Nanobody variants against a bacterial PIN domain-containing protein

The starting design was a 115-residue nanobody that sat against a largely helical face of a bacterial PIN domain-containing protein, touching it with all three CDR loops.

Target sequence: METLVDSNVILDVFTDDRVWGDWSATALAQAADRGPLIINPIIYGEVSTRFVRVEDLDDALPAEGFRRDALPWDAAFLAAKAFADDRRRGGIRTSTLPDFLIGAHAAVRGFTLLTRDVARYRTSYPTVALIAPRAEGRSSS

Starting binder sequence: QLQLVESGGGLVQAGGSMRLSCAASRNSKFAWAGWHRQAPGKQRELVAKILADMKIYADSVKGRFTISRDNTKNTVYLQMNSLKVEDTAVYYCAALDVEDDRNYWGQGTQVTVSS

Predicted structure:
């Protein structure tokens, strides 16, 4: 299982976030056990805002542990259309073009997407498998 | 019950090196594992932690300390180089267990750096 990791999950671990730190750490560790962790240039750039030196960021996100996958061109086109559709529906400022690019990358490559926010991706990318916090109870038989 | 056992502490001269080990009592999956330290009269502080291949260090130890994990031995290591007197502290292993979502702490090992 290949898992694209949303930048907020990585940042939760780096900052030891009081609300999400433990959830994001556990989810990330579980995804790493199931297969490769993937990041892209958008995610790398968003995480880099917490680092002064690129060397420190690269030590924290080593390529052998976080496979760097380029953004496919057809993902960029798909993201632009999803973004325009969202704005046409009267979409509010809950999602940005970078978010649509991350979702499109997962959709085009068939990655599972690890994220804190299911609502951000569900409408625009319904075929993308998500690993996310429970917003609804999972049925237990 | 899961237990974390530190080893490798002791006395070392400034500029020297030391390697701490932390072994888990059973083969557990940790979300993160790492090291904290507490000097006399000071608060416990993070030294380093590791999650998957992600490594995070306190600013005071960057470039001098290295955390690593050996999954085959269920052990986490802290390699400490270029030791300073201010590194003198009790070093605690800590981990967050994926299965029960609980934090576990070792009993601590003393590291003393003499000038």

Numbering is sequential along each chain and follows no antibody scheme. All structures and effects on binding described here came from computation, not experiment.

The binder's CDR2 laid L51, M54 and I56 over a hydrophobic patch of target V13, F14, A25, L28 and F66, while its D53 met target G65 and its K49 formed a salt bridge with target D16. In CDR1, K29 paired with target D33, and A31 rested on target A25 and T26. In CDR3, L96 touched target D22 and V98 touched target Q30. Each step was made on, and compared with, the best design so far, called the reference.

Step 1 replaced A with M at position 33, in CDR1, and the binder was predicted to bind more avidly. Neither residue kept a steady contact with the target, so the contacts did not explain the gain. Methionine may have improved the nanobody's own packing. M33 was carried forward.

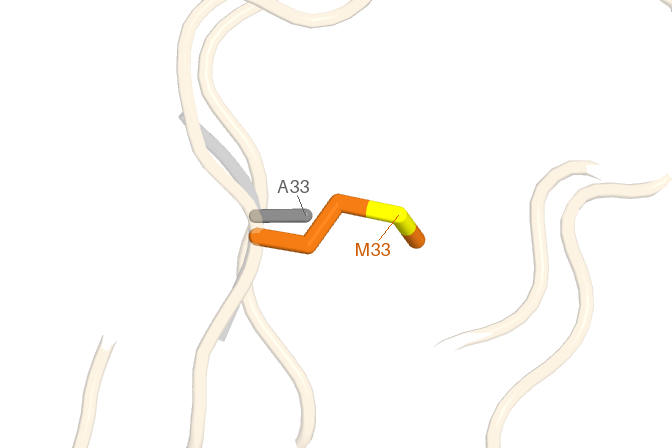
A to M at position 33, with the old side chain gray and the new one orange; target residues, blue in other close-ups, are too distant to appear. In every panel, a dashed line is a polar contact in that particular model; only those that persist from model to model count as bonds in the text.

Step 2 combined I to L at position 56, Y to H at position 57 and L to F at position 96, and the computed verdict was strongly detrimental. In the reference, I56 lay against target F14, Y57 grazed target D59 and L96 met target D22. The variant could not be placed reliably, and no single replacement could be blamed. None was kept.

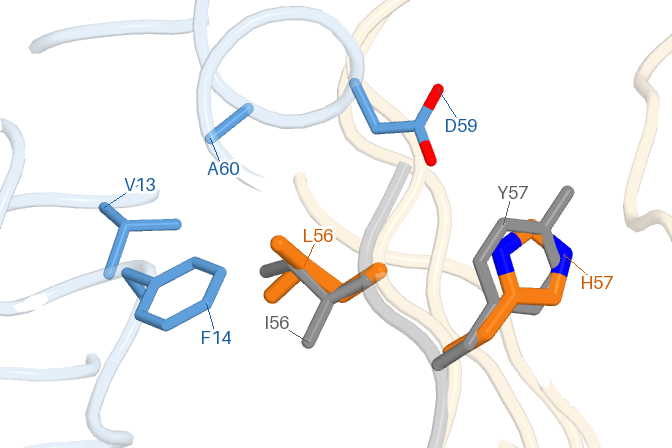
I to L at position 56 and Y to H at position 57, laid onto the earlier pose beside target V13, F14, D59 and A60.

Step 3 changed K to N at position 55, in CDR2, and the modelled binding was far looser. K55 had made a backbone-to-backbone hydrogen bond with target D59, whereas the variant had no dependable pose. Asparagine offers the same backbone atoms, so the harm may have come through the loop's shape. K55 stayed.

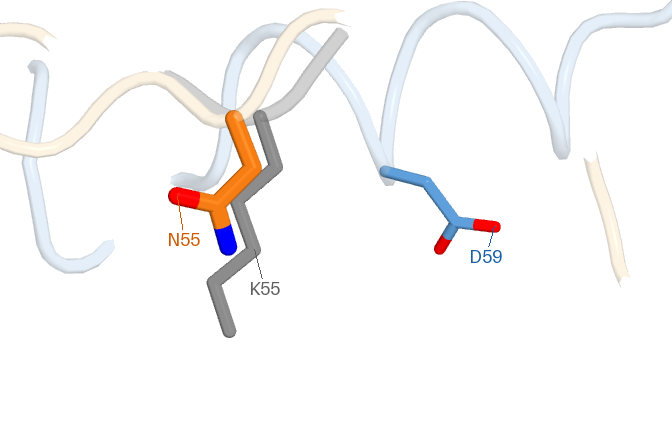
K to N at position 55, beside target D59.

Step 4, A to G at position 31, conferred greatly diminished predicted binding relative to the reference. The alanine methyl had rested on target A25, and without it the binder's placement became uncertain. Glycine probably both removed that packing and loosened CDR1. Alanine was retained.

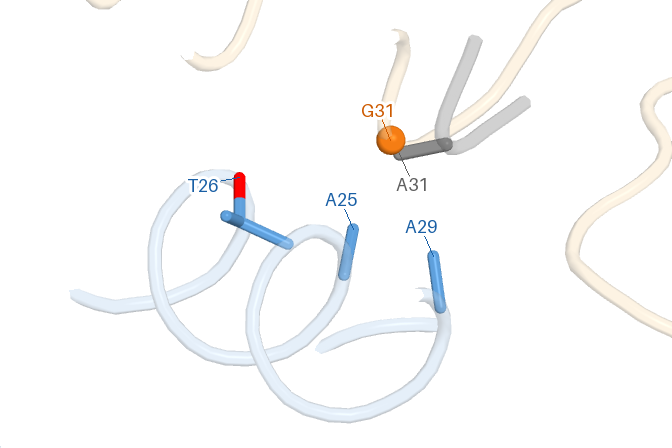
A to G at position 31, facing target A25, T26 and A29.

Step 5 brought together A to N at position 31, D to K at position 53 and R to N at position 102, and predicted binding deteriorated sharply. A31 had touched target A25 and D53 target G65, while R102 in CDR3 had no lasting partner. No trustworthy complex emerged. Crowding at 31 or the charge reversal at 53 could have been responsible, and the set was dropped.

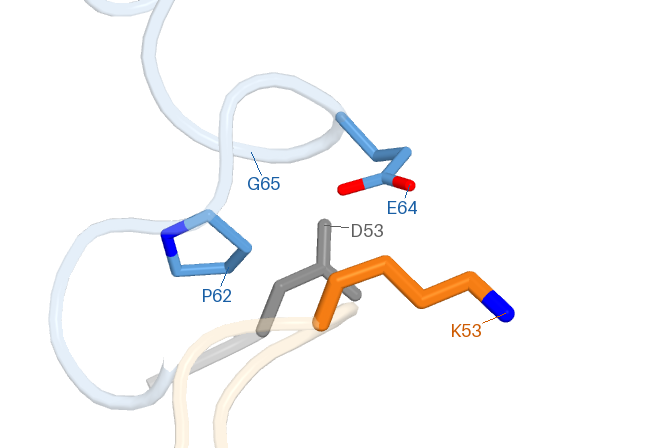
D to K at position 53, near target P62, E64 and G65.

Step 6 replaced K with F at position 29, giving a variant expected to associate far more readily. The salt bridge to target D33 gave way to a ring lying across target A29, Q30 and D33, and binder L51 also reached target A29. Covering this stretch of helix was apparently worth more than a charge pair competing with water. This became the reference.

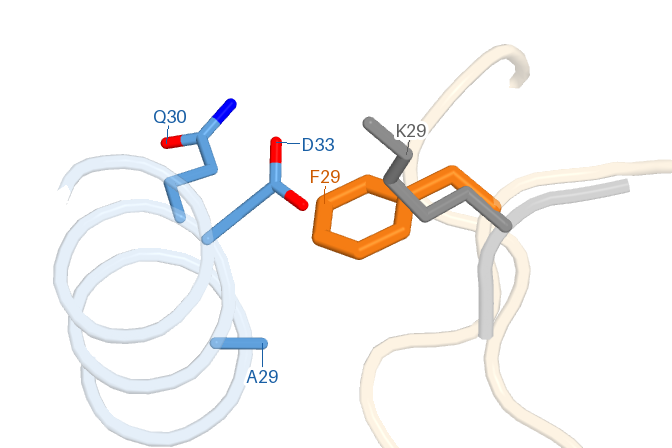
K to F at position 29, against target A29, Q30 and D33.

Step 7 changed K to Y at position 55, and the binder was predicted to bind far less avidly. In this reference lysine only brushed target D59 and A60. Tyrosine brushed A60 alone, and binder L51 lost target A29. These small shifts hardly accounted for the drop, though with step 3 they suggested that the loop depended on lysine's charge or flexibility. K55 stayed.

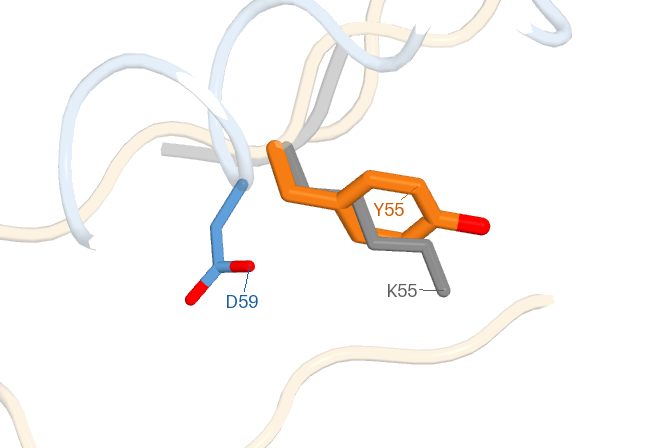
K to Y at position 55, beside target D59.

Step 8, F to L at position 30, was computed to be strongly detrimental. Neither side chain consistently touched the target, leaving no explanation at the interface. The ring may have supported CDR1 from within, and it was retained.

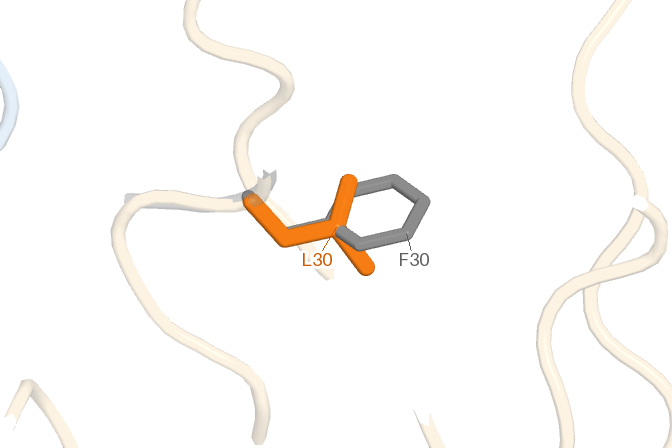
F to L at position 30, with no target residue near enough to draw.

Step 9 changed M to V at position 33, and this sequence bound far more loosely in the prediction. Like methionine, valine made no steady target contact. Binder A31 gained target T26, but K49 lost a hydrogen bond to the backbone of target V13, and L51 lost target A29. Since alanine had also trailed methionine, a long side chain here perhaps positioned the neighbouring loops. M33 remained.

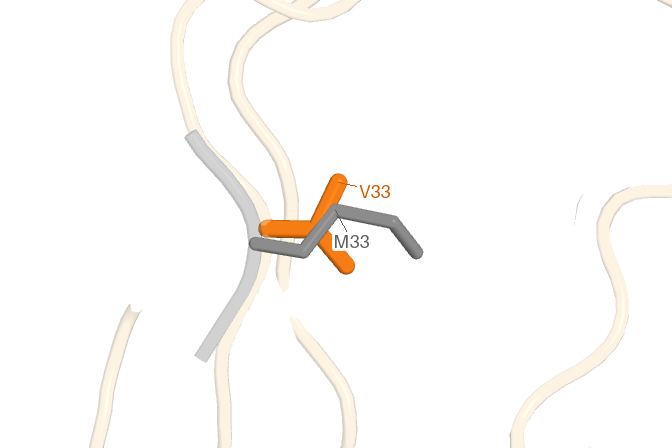
M to V at position 33, with no target residue within drawing range.

Step 10, L to A at position 51, conferred improved predicted binding. Leucine had pressed against target V13, A25, L28 and A29, whereas alanine only skimmed V13 and A25. Elsewhere, binder A31 gained target T26, W32 hydrogen-bonded to target D22, and framework L46 met target D16. Binder K49 lost its hydrogen bond to target V13, and binder K62 its salt bridge with target D56. Despite its hydrophobic contacts, leucine may have been a wedge that kept the surrounding surfaces from settling. A51 was carried forward.

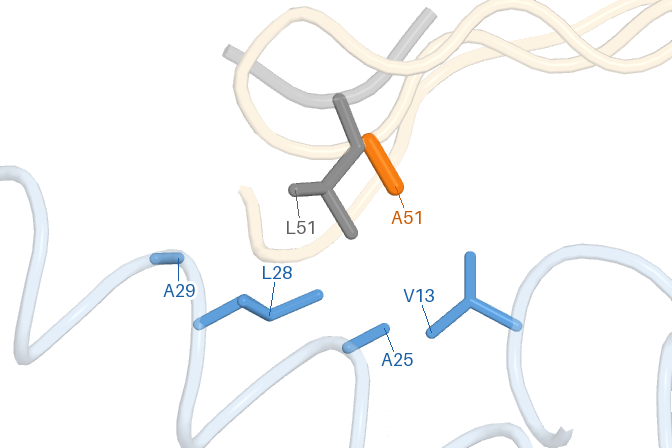
L to A at position 51, among target V13, A25, L28 and A29.

Step 11 combined F to H at position 29, I to Y at position 56 and V to Y at position 98, and modelled binding deteriorated greatly. H29 let go of target A29, Q30 and D33, and Y56 kept target F14 but lost V13. Y98 kept target T26 and Q30, adding A29 and a hydrogen bond to D33. Binder M54 also gained target L61, and K55 a backbone hydrogen bond with target A60. The additions seemingly could not offset the lost packing, although the individual effects were not separated. The reference stood.

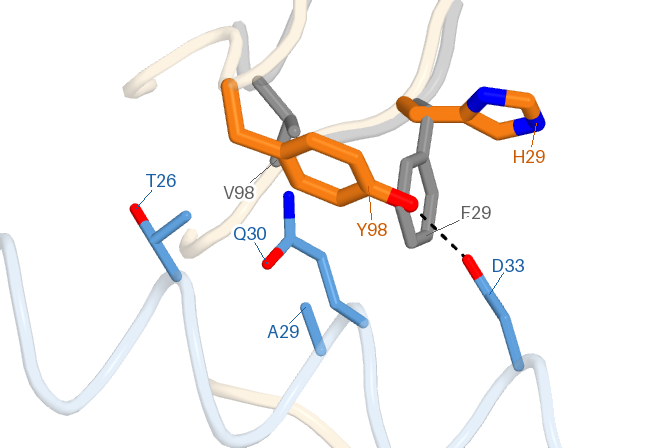
V to Y at position 98 and F to H at position 29, with target T26, A29, Q30 and D33.

Step 12 made F to L at position 29, A to V at position 52 and D to N at position 53, and the variant was expected to associate more readily. L29 covered the same target residues as phenylalanine, and N53 kept the contact with target G65. Where A52 had scarcely reached target L28 and L37, V52 packed against L28 and F66. Binder K49 also gained packing with target D16. Fuller coverage of the hydrophobic patch was a plausible reason, but the gain belonged to the group, and all three were kept.

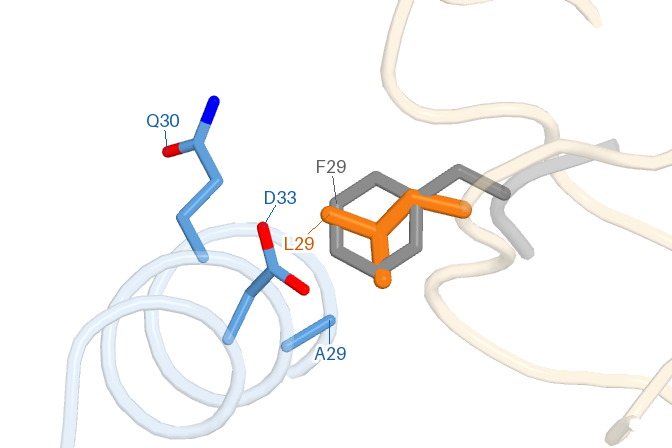
F to L at position 29, against target A29, Q30 and D33.

Step 13 replaced L with I at position 96, in CDR3, and the binder was predicted to bind less avidly. Both isomers lay against target D22, so the contacts did not distinguish them. Branching nearer the backbone may have fitted less well. L96 stayed.

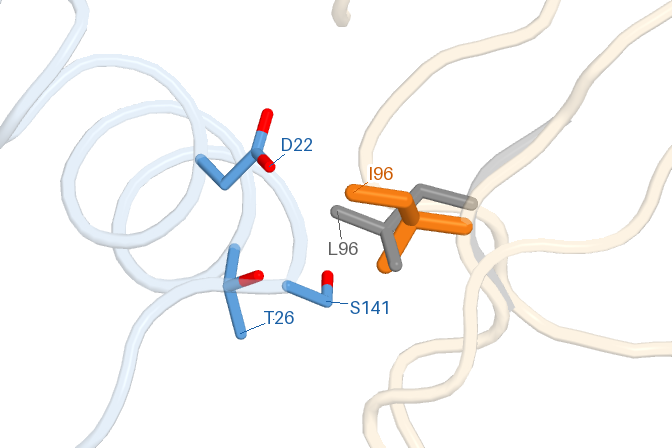
L to I at position 96, near target D22, T26 and S141.

Step 14 joined L to F at position 29, A to Y at position 31 and I to V at position 56, and the computed verdict was strongly detrimental. The old residues had covered target A29, Q30 and D33, target A25 and T26, and target V13 and F14, respectively. The variant found no convincing placement. Phenylalanine had fitted at 29 before, so bulky tyrosine against the helix was the likeliest cause, though it was not tested alone. None was kept.

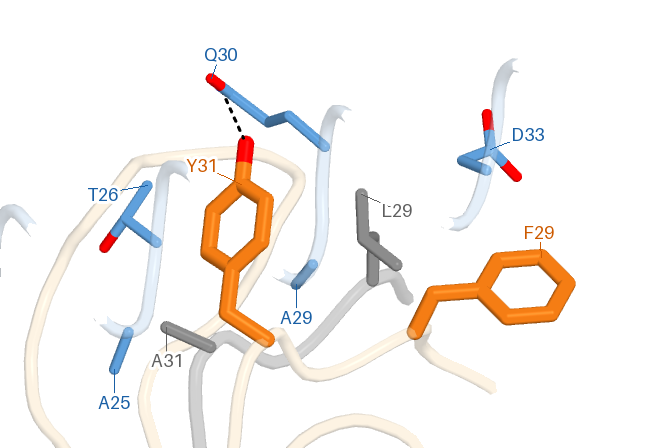
A to Y at position 31 and L to F at position 29, with target A25, T26, A29, Q30 and D33.

Step 15 changed A to W at position 51, and the modelled binding was far looser. Alanine had lightly touched target V13 and A25, while tryptophan left the binder without a reliable pose. Together with the leucine result, this suggested that space here was limited, however hydrophobic the surroundings. A51 remained.

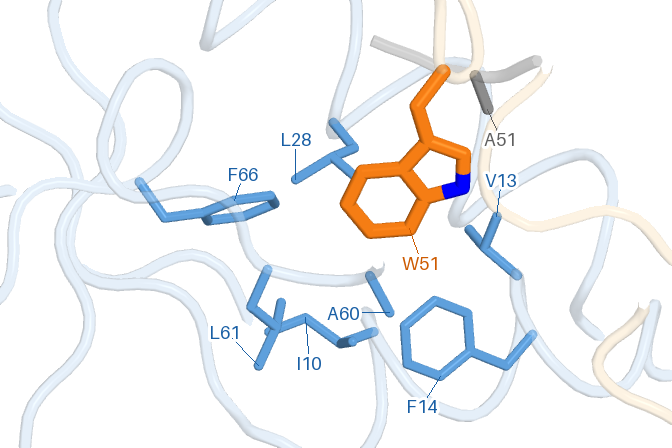
A to W at position 51, among target I10, V13, F14, L28 and F66.

Step 16, I to V at position 56, conferred essentially no change in predicted binding. Valine held target F14 but lost V13, while binder K49 lost its packing with target D16 and V52 with target F66. This tolerance suggested that valine had not by itself caused the drop in step 14. The reference kept I56.

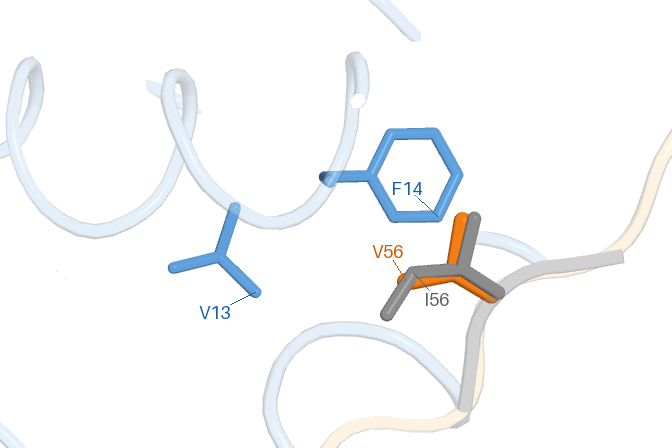
I to V at position 56, beside target V13 and F14.

The best design overall came from step 12. It differed from the start by L29, M33, A51, V52 and N53, and was predicted to bind far better, with a confidently modelled interface.

Final binder sequence: QLQLVESGGGLVQAGGSMRLSCAASRNSLFAWMGWHRQAPGKQRELVAKIAVNMKIYADSVKGRFTISRDNTKNTVYLQMNSLKVEDTAVYYCAALDVEDDRNYWGQGTQVTVSS

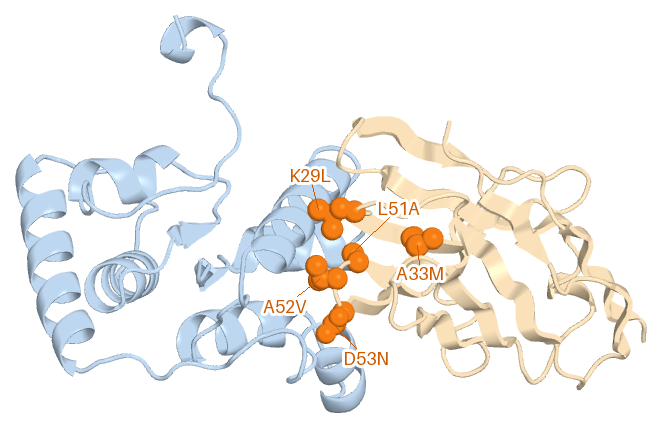
The whole final complex, with the target pale blue, the binder pale orange and side chains that differ from the start as orange spheres.

The predictions favored a binder that covered target I10, V13, F14, L28 and F66 with medium-sized hydrophobic side chains: V52, M54, and isoleucine or valine at 56. Along the target helix from D22 to D33, they favored leucine or phenylalanine at binder position 29, alanine at 31 and leucine at 96, with V98 alongside. Polar anchors in the best model linked binder W32 to target D22, K49 to target D16, and the K55 backbone to target D59. The predictions also favored keeping binder F30 and M33, although neither steadily touched the target. They argued against bulk at 51, glycine and probably large residues at 31, and exchanging lysine at 55 for asparagine or tyrosine.